# Side-chain changes in a minibinder against an F420-dependent oxidoreductase

The target was a bacterial F420-dependent PPOX class oxidoreductase of the TIGR03618 family, possibly a single domain of it.

Target sequence: MPEMTPDEIDALLREPQIAVLSTANAKGRPEGSPVWFHYDGTAFRVLVHRDSRKARNVRENPQVSVTIDTRSAPYRGIVFRGIARLSGPNPKFRRDLAHRYLGSETGERYLAATRAMDTEDALVTIDVKSSYSWDYSKGF

The binder was a 73-residue miniprotein.

Starting sequence: MSKFDKLVKLLNVTSAEDGEILAFVLLQIYDDFLADDDDYEENMKKVKKRVKKVLKQNGLEQYYDEVIEILEQ

Predicted complex (target, then binder):
């Protein structure tokens, strides 16, 4: 199956896509959930609640994957596999992410409505180790 | 009616957009601590604590019981 080029991947991920973050606990129980993200070409950044299922899974098992795909034709997508690390709150990134996904006006209202939880964030940084992609418009 | 729609209807006390933002946030809290884990009661304590924080911060603490009822449906 034809893959996307690096430029096509960058273009896809420049848009505020919804990614699925896949994590698993130490016993291998999986969880997949939709997340907002930023990707800089080598790493993903995602915010989660520090006491969430996602955060607990990452602490127990840092192996994760990130899936982004289109929900309509032309069908294309990518799966990244990587190693996740947790760190504390990042207010600038929280703001940047809210603006990316909601726009500046709605993003500020979201930030205001959730200010009490700002210090309860954990930043998940995912160092990409491998990826594979598909673009059905090239061979479909 | 979905949980989202019920929460919007309940919390739309200032504007429809504020109710939608709050409904989204409250559902994300619930999903973050989803009770299909081994310890539903412990996970719900985490949910309840954070729901109360968000509602209190937004002047909506009076809706706490109804919000929890909707989330647990």
């Amino acid at each position: 199956m034809p893959e996307m080029t690096p430029d096509e991947i960058d273009a896809l991920l420049r848009e505020p896509q919804i990614a699925v973050l896949s994590t698993a606990n130490a016993k291998g129980r999986p969880e997949g959930s939709p997340v907002w993200f930023h990707y800089d070409g080598t790493a993903f950044r995602v915010l989660v609640h520090r006491d969430s299922r996602k955060a607990r899974n990452v602490r127990e098992n840092p192996q994760v994957s990130v899936t982004i795909d289109t929900r309509s034709a032309p069908y294309r997508g990518i799966v990244f596999r990587g190693i996740a690390r947790l760190s504390g709150p990042n207010p600038k990134f929280r703001r940047d992410l809210a603006h990316r996904y909601l726009g500046s006006e709605t993003g500020e209202r979201y930030l205001a409505a959730t200010r009490a939880m700002d210090t309860e964030d954990a930043l998940v940084t995912i160092d990409v180790k491998s990826s594979y992609s598909w673009d059905y418009s090239k061979g479909f | 009616m979905s949980k989202f729609d019920k929460l919007v209807k309940l919390l739309n006390v200032t504007s429809a957009e504020d109710g939608e933002i709050l409904a989204f946030v409250l559902l994300q809290i619930y999903d973050d601590f989803l009770a299909d884990d081994d310890d539903y009661e412990e996970n719900m304590k985490k949910v309840k604590k954070r729901v109360k924080k968000v509602l209190k911060q937004n002047g909506l603490e009076q809706y706490y019981d109804e919000v929890i009822e909707i989330l647990e449906q």

The site joined a helical stretch of the target, from Thr106 to Met117, to a polar patch running from His49 to Lys54. The binder faced it mainly with its second and third helices. All structures and effects described here came from computation, not measurement. Each mutant of the binder was compared with the parent sequence, the best design up to that point.

## p.Glu17Gln and p.Asp36Glu

The loop changes p.Glu17Gln and p.Asp36Glu left predicted binding about the same. Glu17 had formed a hydrogen bond to target Thr106 and a salt bridge to target Arg109, whereas neutral glutamine only rested against Arg109. Glu36 gained a salt bridge to target Arg29, perhaps offsetting the loss. Neither change was kept.

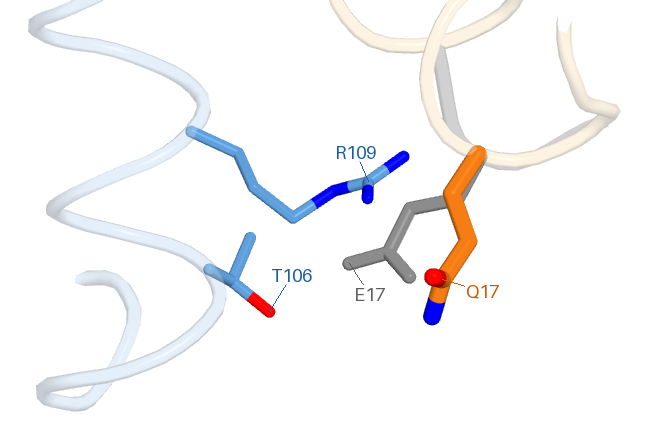
The p.Glu17Gln change beside target Thr106 and Arg109, with the old side chain gray, the new one orange and target residues blue. These views use one predicted model apiece and draw its polar contacts as dashes; the description keeps to bonds found in a majority of the models.

## p.Asp38Glu

The p.Asp38Glu change was computed to be neutral and was not retained. Neither acid made lasting contact with the target from this loop position.

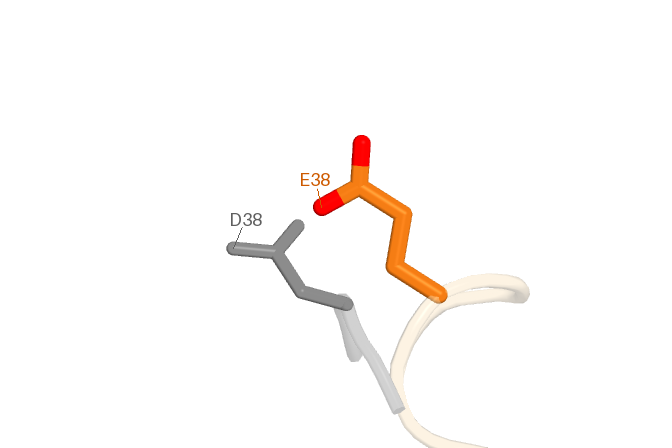
The p.Asp38Glu change, with no target residue near enough to draw.

## p.Asp32Tyr, p.Asp37Tyr and p.Gln57Met

Combining p.Asp32Tyr, p.Asp37Tyr and p.Gln57Met gave a poorer predicted binder, which was discarded. In helix 2, Tyr32 lost the aspartate's salt bridge to target Lys54 and its backbone hydrogen bond with target Arg53. In helix 3, methionine could not replace the hydrogen bonds from Gln57 to the backbone of target Ala112, Arg115 and Ala116. Tyr37 found no partner. The lost polar bonds probably outweighed a new salt bridge from binder Asp36 to target Arg53.

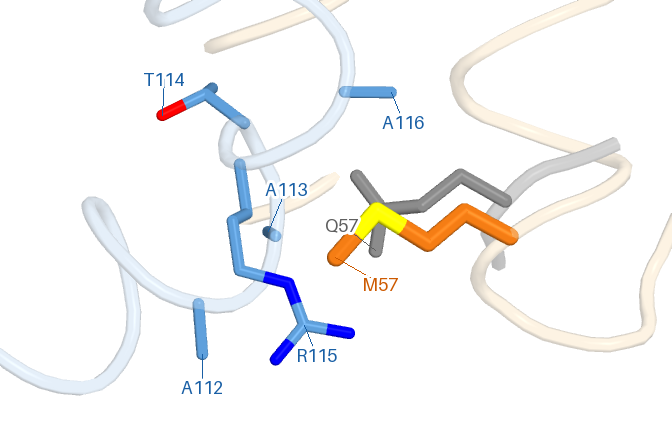
The p.Gln57Met change beside target Ala112 to Ala116.

## p.Asp37Leu

With p.Asp37Leu, the modelled interaction was essentially unchanged, and the parent sequence stood. The loop aspartate had only grazed target Arg29, so little was lost when leucine made no stable contact.

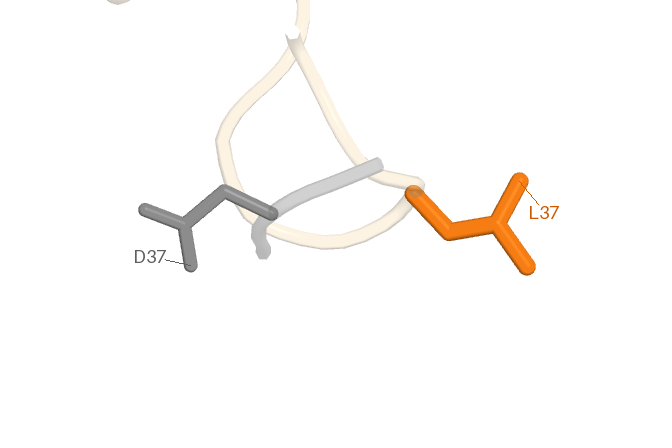
The p.Asp37Leu change, with the old binder laid onto the new pose and no target residue in range.

## p.Ile21Phe and p.Leu22Ile

The pair p.Ile21Phe and p.Leu22Ile was predicted to impair binding and was dropped. Ile21 had lain against target Arg109 and Tyr110, and phenylalanine also reached Thr106 and Ala113. Position 22 still only brushed target Ala113. However, binder Glu17, Phe24 and Val25 each lost a contact, suggesting that the larger ring may have unsettled helix 2.

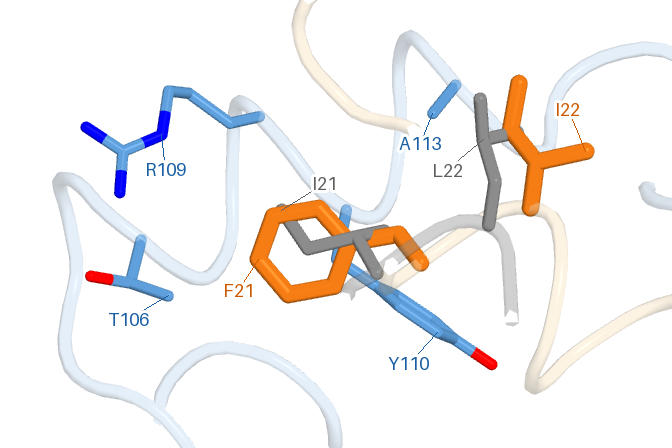
The p.Ile21Phe and p.Leu22Ile changes beside target Thr106, Arg109, Tyr110 and Ala113.

## p.Glu17Tyr, p.Ile29Arg and p.Asn43Ala

The mutant carrying p.Glu17Tyr, p.Ile29Arg and p.Asn43Ala showed a large predicted loss and was discarded. It could not be placed reliably on the target, so its contacts were unknown. The changes removed the acid paired with target Arg109, put a charge where Ile29 had met the nonpolar target Met117, and shortened a marginal residue. The charge was a plausible cause, but was not tested alone.

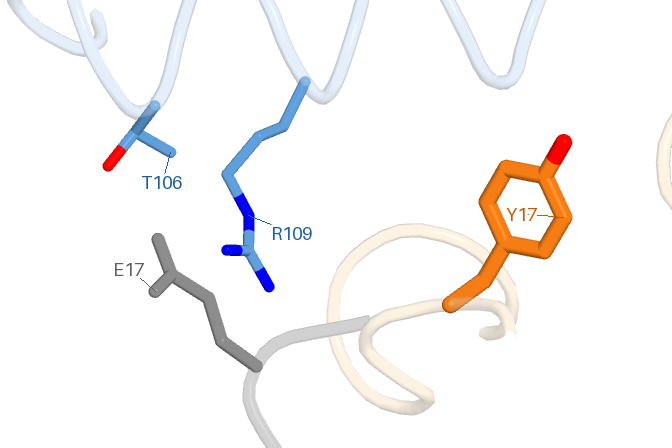
The p.Glu17Tyr change, laid onto the earlier design's pose beside target Thr106 and Arg109.

## p.Asn43Asp and p.Gln57His

With p.Asn43Asp and p.Gln57His, both in helix 3, the modelled interaction got stronger. Asn43 had scarcely reached target Arg53, whereas aspartate formed a salt bridge with target Arg56. His57 kept the backbone hydrogen bond to target Ala112 and the packing against Ala116. The added negative charge seemed well suited to this basic patch, although credit could not be divided. Both changes entered the parent sequence.

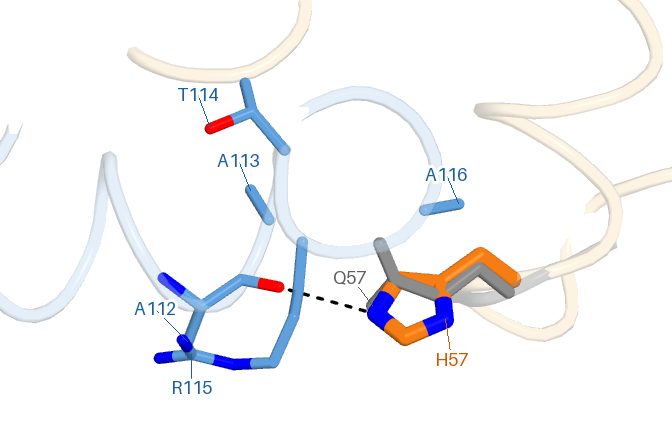
The p.Gln57His change beside target Ala112 to Ala116.

## p.Leu22Tyr

The single change p.Leu22Tyr produced a predicted gain and was carried forward. Leucine had hardly met target Ala113, but tyrosine packed against it. Alanine's small side chain probably left a shallow surface that a flat ring could cover. Elsewhere, binder Asp36 gained a salt bridge to target Arg53.

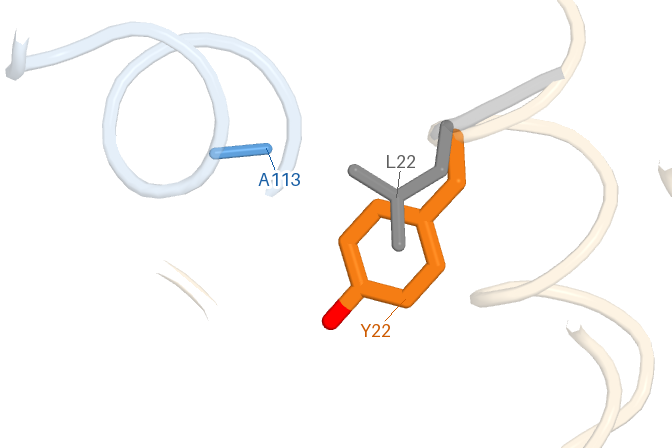
The p.Leu22Tyr change beside target Ala113.

## p.Asp18Leu and p.Phe24Met

Together, p.Asp18Leu and p.Phe24Met made little computed difference and were not adopted. Leu18 traded a salt bridge with target Arg109 for packing against it, which arginine's long aliphatic stem allows. Met24 touched target Trp36 and Tyr110 as phenylalanine had, so a ring appeared dispensable there.

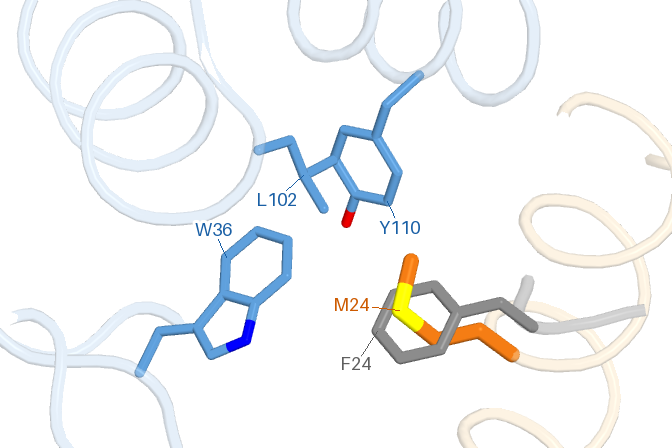
The p.Phe24Met change beside target Trp36, Leu102 and Tyr110.

## p.Asp18Asn and p.Val54Ala

Predicted binding held level with p.Asp18Asn and p.Val54Ala, and the parent sequence stayed. Asn18 gave up the salt bridge to target Arg109, again at no evident cost. Ala54 still touched target Met117, while binder Lys53 gained contact with that methionine and binder Ile29 and Arg50 lost it.

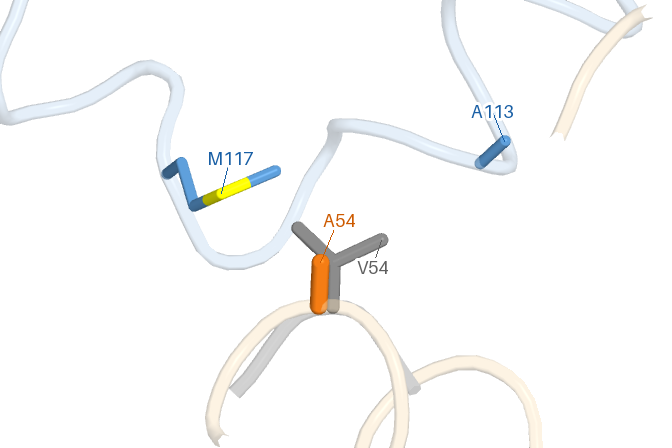
The p.Val54Ala change beside target Ala113 and Met117.

## p.Asp31Glu

On its own, p.Asp31Glu had no appreciable predicted effect and was not kept. Neither acid engaged the target from this helix 2 position, although the salt bridge from binder Asp36 to target Arg53 lapsed.

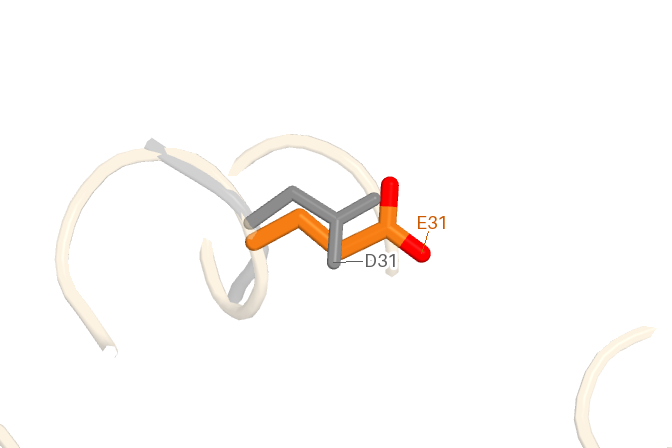
The p.Asp31Glu change, with no target residue near enough to draw.

## p.Tyr22Glu and p.Val54Ile

Introducing p.Tyr22Glu and p.Val54Ile was computed to be unfavorable, and both were dropped. Glutamate lost the ring's contact with target Ala113, whose methyl group offers nothing to a charge. Ile54 met target Met117 as valine had, while binder Ala35 and Asp36 lost contacts with target Arg53. Removing the tyrosine probably contributed, given its earlier predicted benefit.

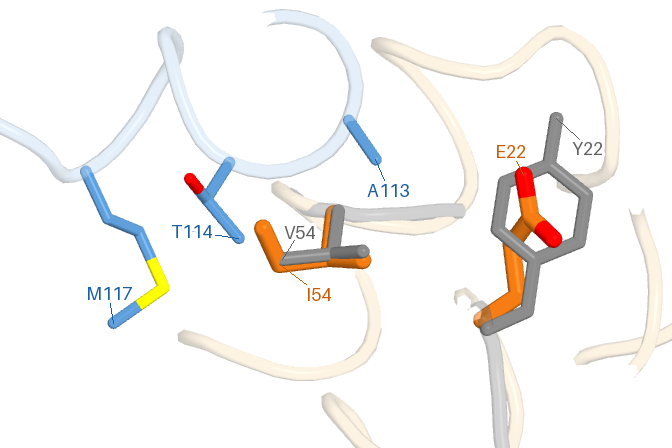
The p.Val54Ile and p.Tyr22Glu changes beside target Ala113, Thr114 and Met117.

## p.Phe33Leu, p.Lys46Tyr and p.Lys53Arg

The modelled interaction got weaker with p.Phe33Leu, p.Lys46Tyr and p.Lys53Arg, so none was retained. Leu33 lost the ring's packing on target His49 and Asp51, and neighboring binder Asp32 lost its backbone bond with target Arg53. Tyr46 removed a like charge near target Arg56 and touched target Asp51. The binder's new Arg53 kept the salt bridge to target Glu120. These two looked harmless, leaving the missing phenylalanine as the likeliest cause, though binder Glu17 also parted from target Arg109.

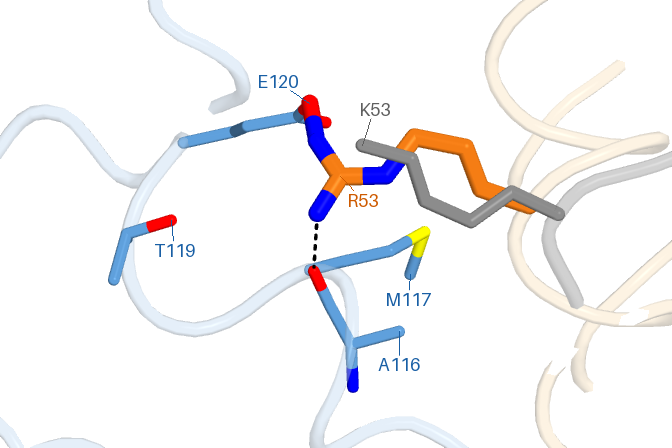
The p.Lys53Arg change beside target Ala116, Met117, Thr119 and Glu120.

## p.Asp31Glu and p.Arg50Gln

Pairing p.Asp31Glu with p.Arg50Gln yielded a better predicted binder, which became the parent sequence. Glu31 again made no steady contact and had been neutral alone, pointing to Gln50 in helix 3. Yet arginine had hydrogen-bonded to target His49 and formed salt bridges with target Asp51 and Glu120, while glutamine merely lay against His49. Binder Glu17 also lost its hold on target Arg109. The contacts did not explain the predicted gain.

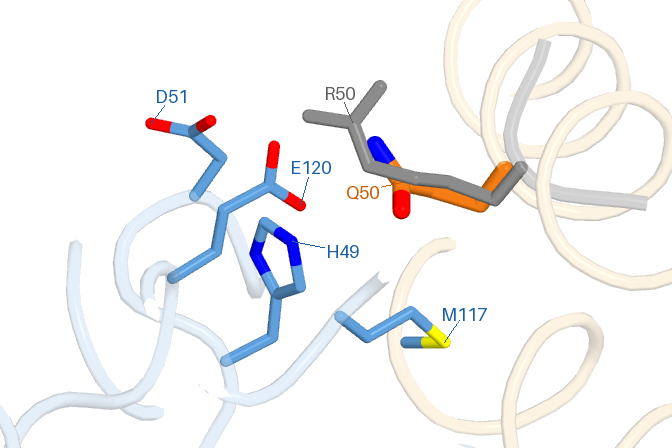
The p.Arg50Gln change beside target His49, Asp51, Met117 and Glu120.

## p.Lys53Trp and p.Val54Ile

The changes p.Lys53Trp and p.Val54Ile brought a predicted loss and were not kept. Tryptophan lay against target Ala116 and Glu120 but could not form lysine's salt bridge with the latter. Ile54 again touched target Met117. Either the lost charge pair or the extra bulk at position 54 could have been responsible.

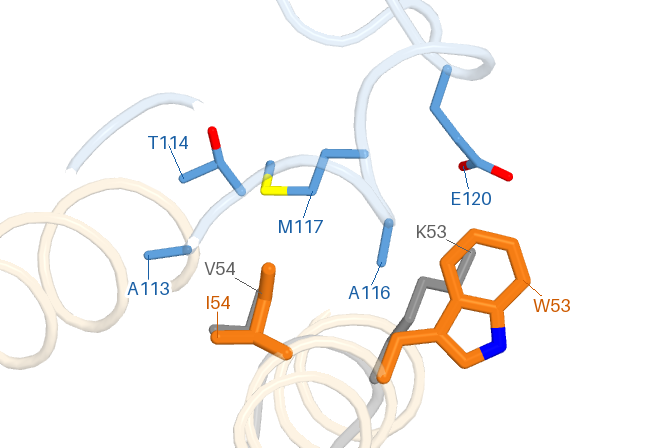
The p.Lys53Trp and p.Val54Ile changes beside target Ala113, Ala116, Met117 and Glu120.

## p.Phe4Tyr, p.Phe24Leu and p.Ala35Pro

The combination of p.Phe4Tyr, p.Phe24Leu and p.Ala35Pro was predicted to improve binding, and all three were kept. Leu24 retained target Trp36 and Tyr110 and added Leu102. Nearby, binder Gln28 gained a hydrogen bond to target Tyr110 and binder Ile21 reached target Thr106, suggesting that helix 2 sat more snugly. Position 4, in helix 1, remained out of contact. Pro35 lost alanine's contact with target Arg53 but may have stiffened its loop. No change was isolated.

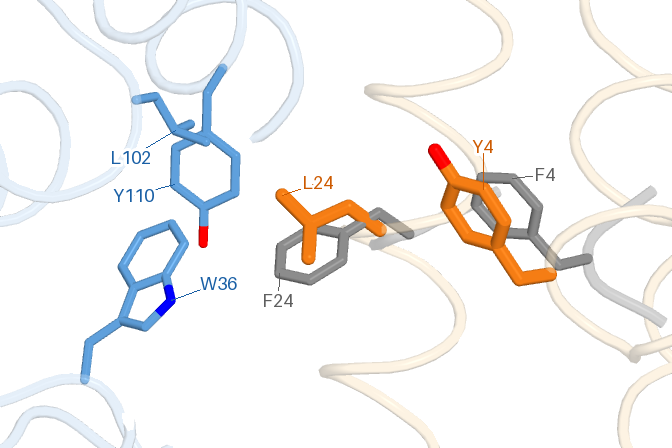
The p.Phe24Leu and p.Phe4Tyr changes, shown with target Trp36, Leu102 and Tyr110.

## p.Ser2Thr and p.Ile21Val

With p.Ser2Thr and p.Ile21Val, the computed interaction stayed much as it was, and neither was adopted. Position 2 made no steady contact. Val21 kept target Arg109 and Tyr110 but fell short of Thr106, a loss perhaps balanced by a new salt bridge from binder Glu31 to target Lys54.

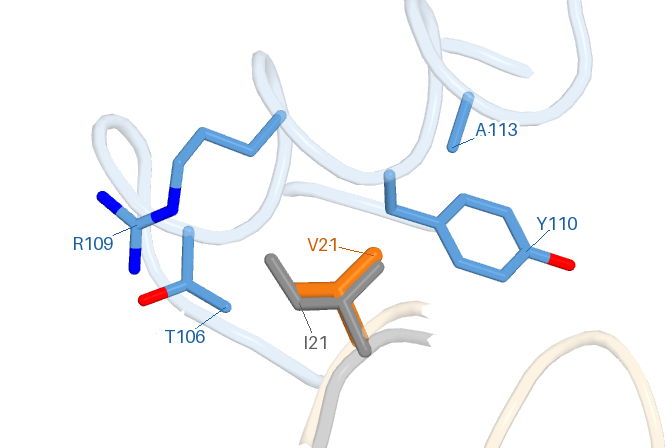
The p.Ile21Val change beside target Thr106, Arg109, Tyr110 and Ala113.

## The final design and the target's preferences

The best design carried p.Phe4Tyr, p.Leu22Tyr, p.Phe24Leu, p.Asp31Glu, p.Ala35Pro, p.Asn43Asp, p.Arg50Gln and p.Gln57His. It was a far better predicted binder than the starting design, with a confidently modelled interface.

Final sequence: MSKYDKLVKLLNVTSAEDGEIYALVLLQIYEDFLPDDDDYEEDMKKVKKQVKKVLKHNGLEQYYDEVIEILEQ

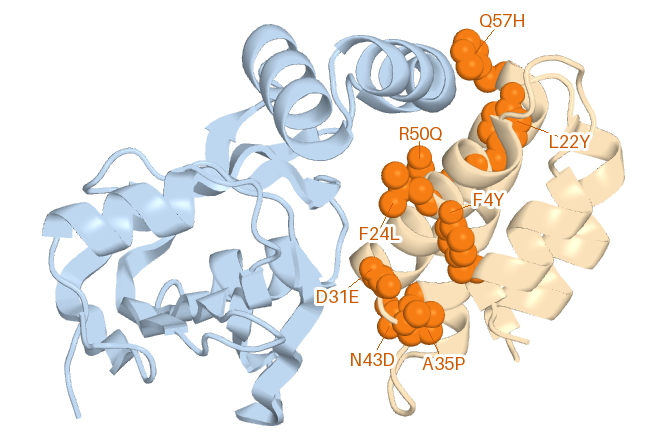
The final complex, with the target pale blue, the binder pale orange and side chains that differ from the start as orange spheres.

The predictions favored a largely nonpolar face against the target's helical stretch. Binder Ile21, Leu24 and Val25 gathered around target Tyr110, with Gln28 supplying a hydrogen bond. Tyr22 covered target Ala113, while binder Ile29 and Val54 met target Met117. Binder His57 and Asn58 provided hydrogen bonds to that helix's backbone.

Elsewhere, the models favored acids at binder positions 32, 36, 38, 39 and 43, facing target Lys27, Arg29, Arg53, Lys54 and Arg56. They also favored a ring at position 33 and neutral glutamine at 50, both beside target His49, and a positive charge at 53 opposite target Glu120.

Changes to avoid, on the weaker evidence of combined mutants, were extra bulk at binder positions 21 and 54, charge at 22 or 29, and removal of Asp32, Phe33 or the charge at 53. Not every salt bridge appeared to matter, since those from binder positions 17, 18 and 50 were given up without a net predicted loss.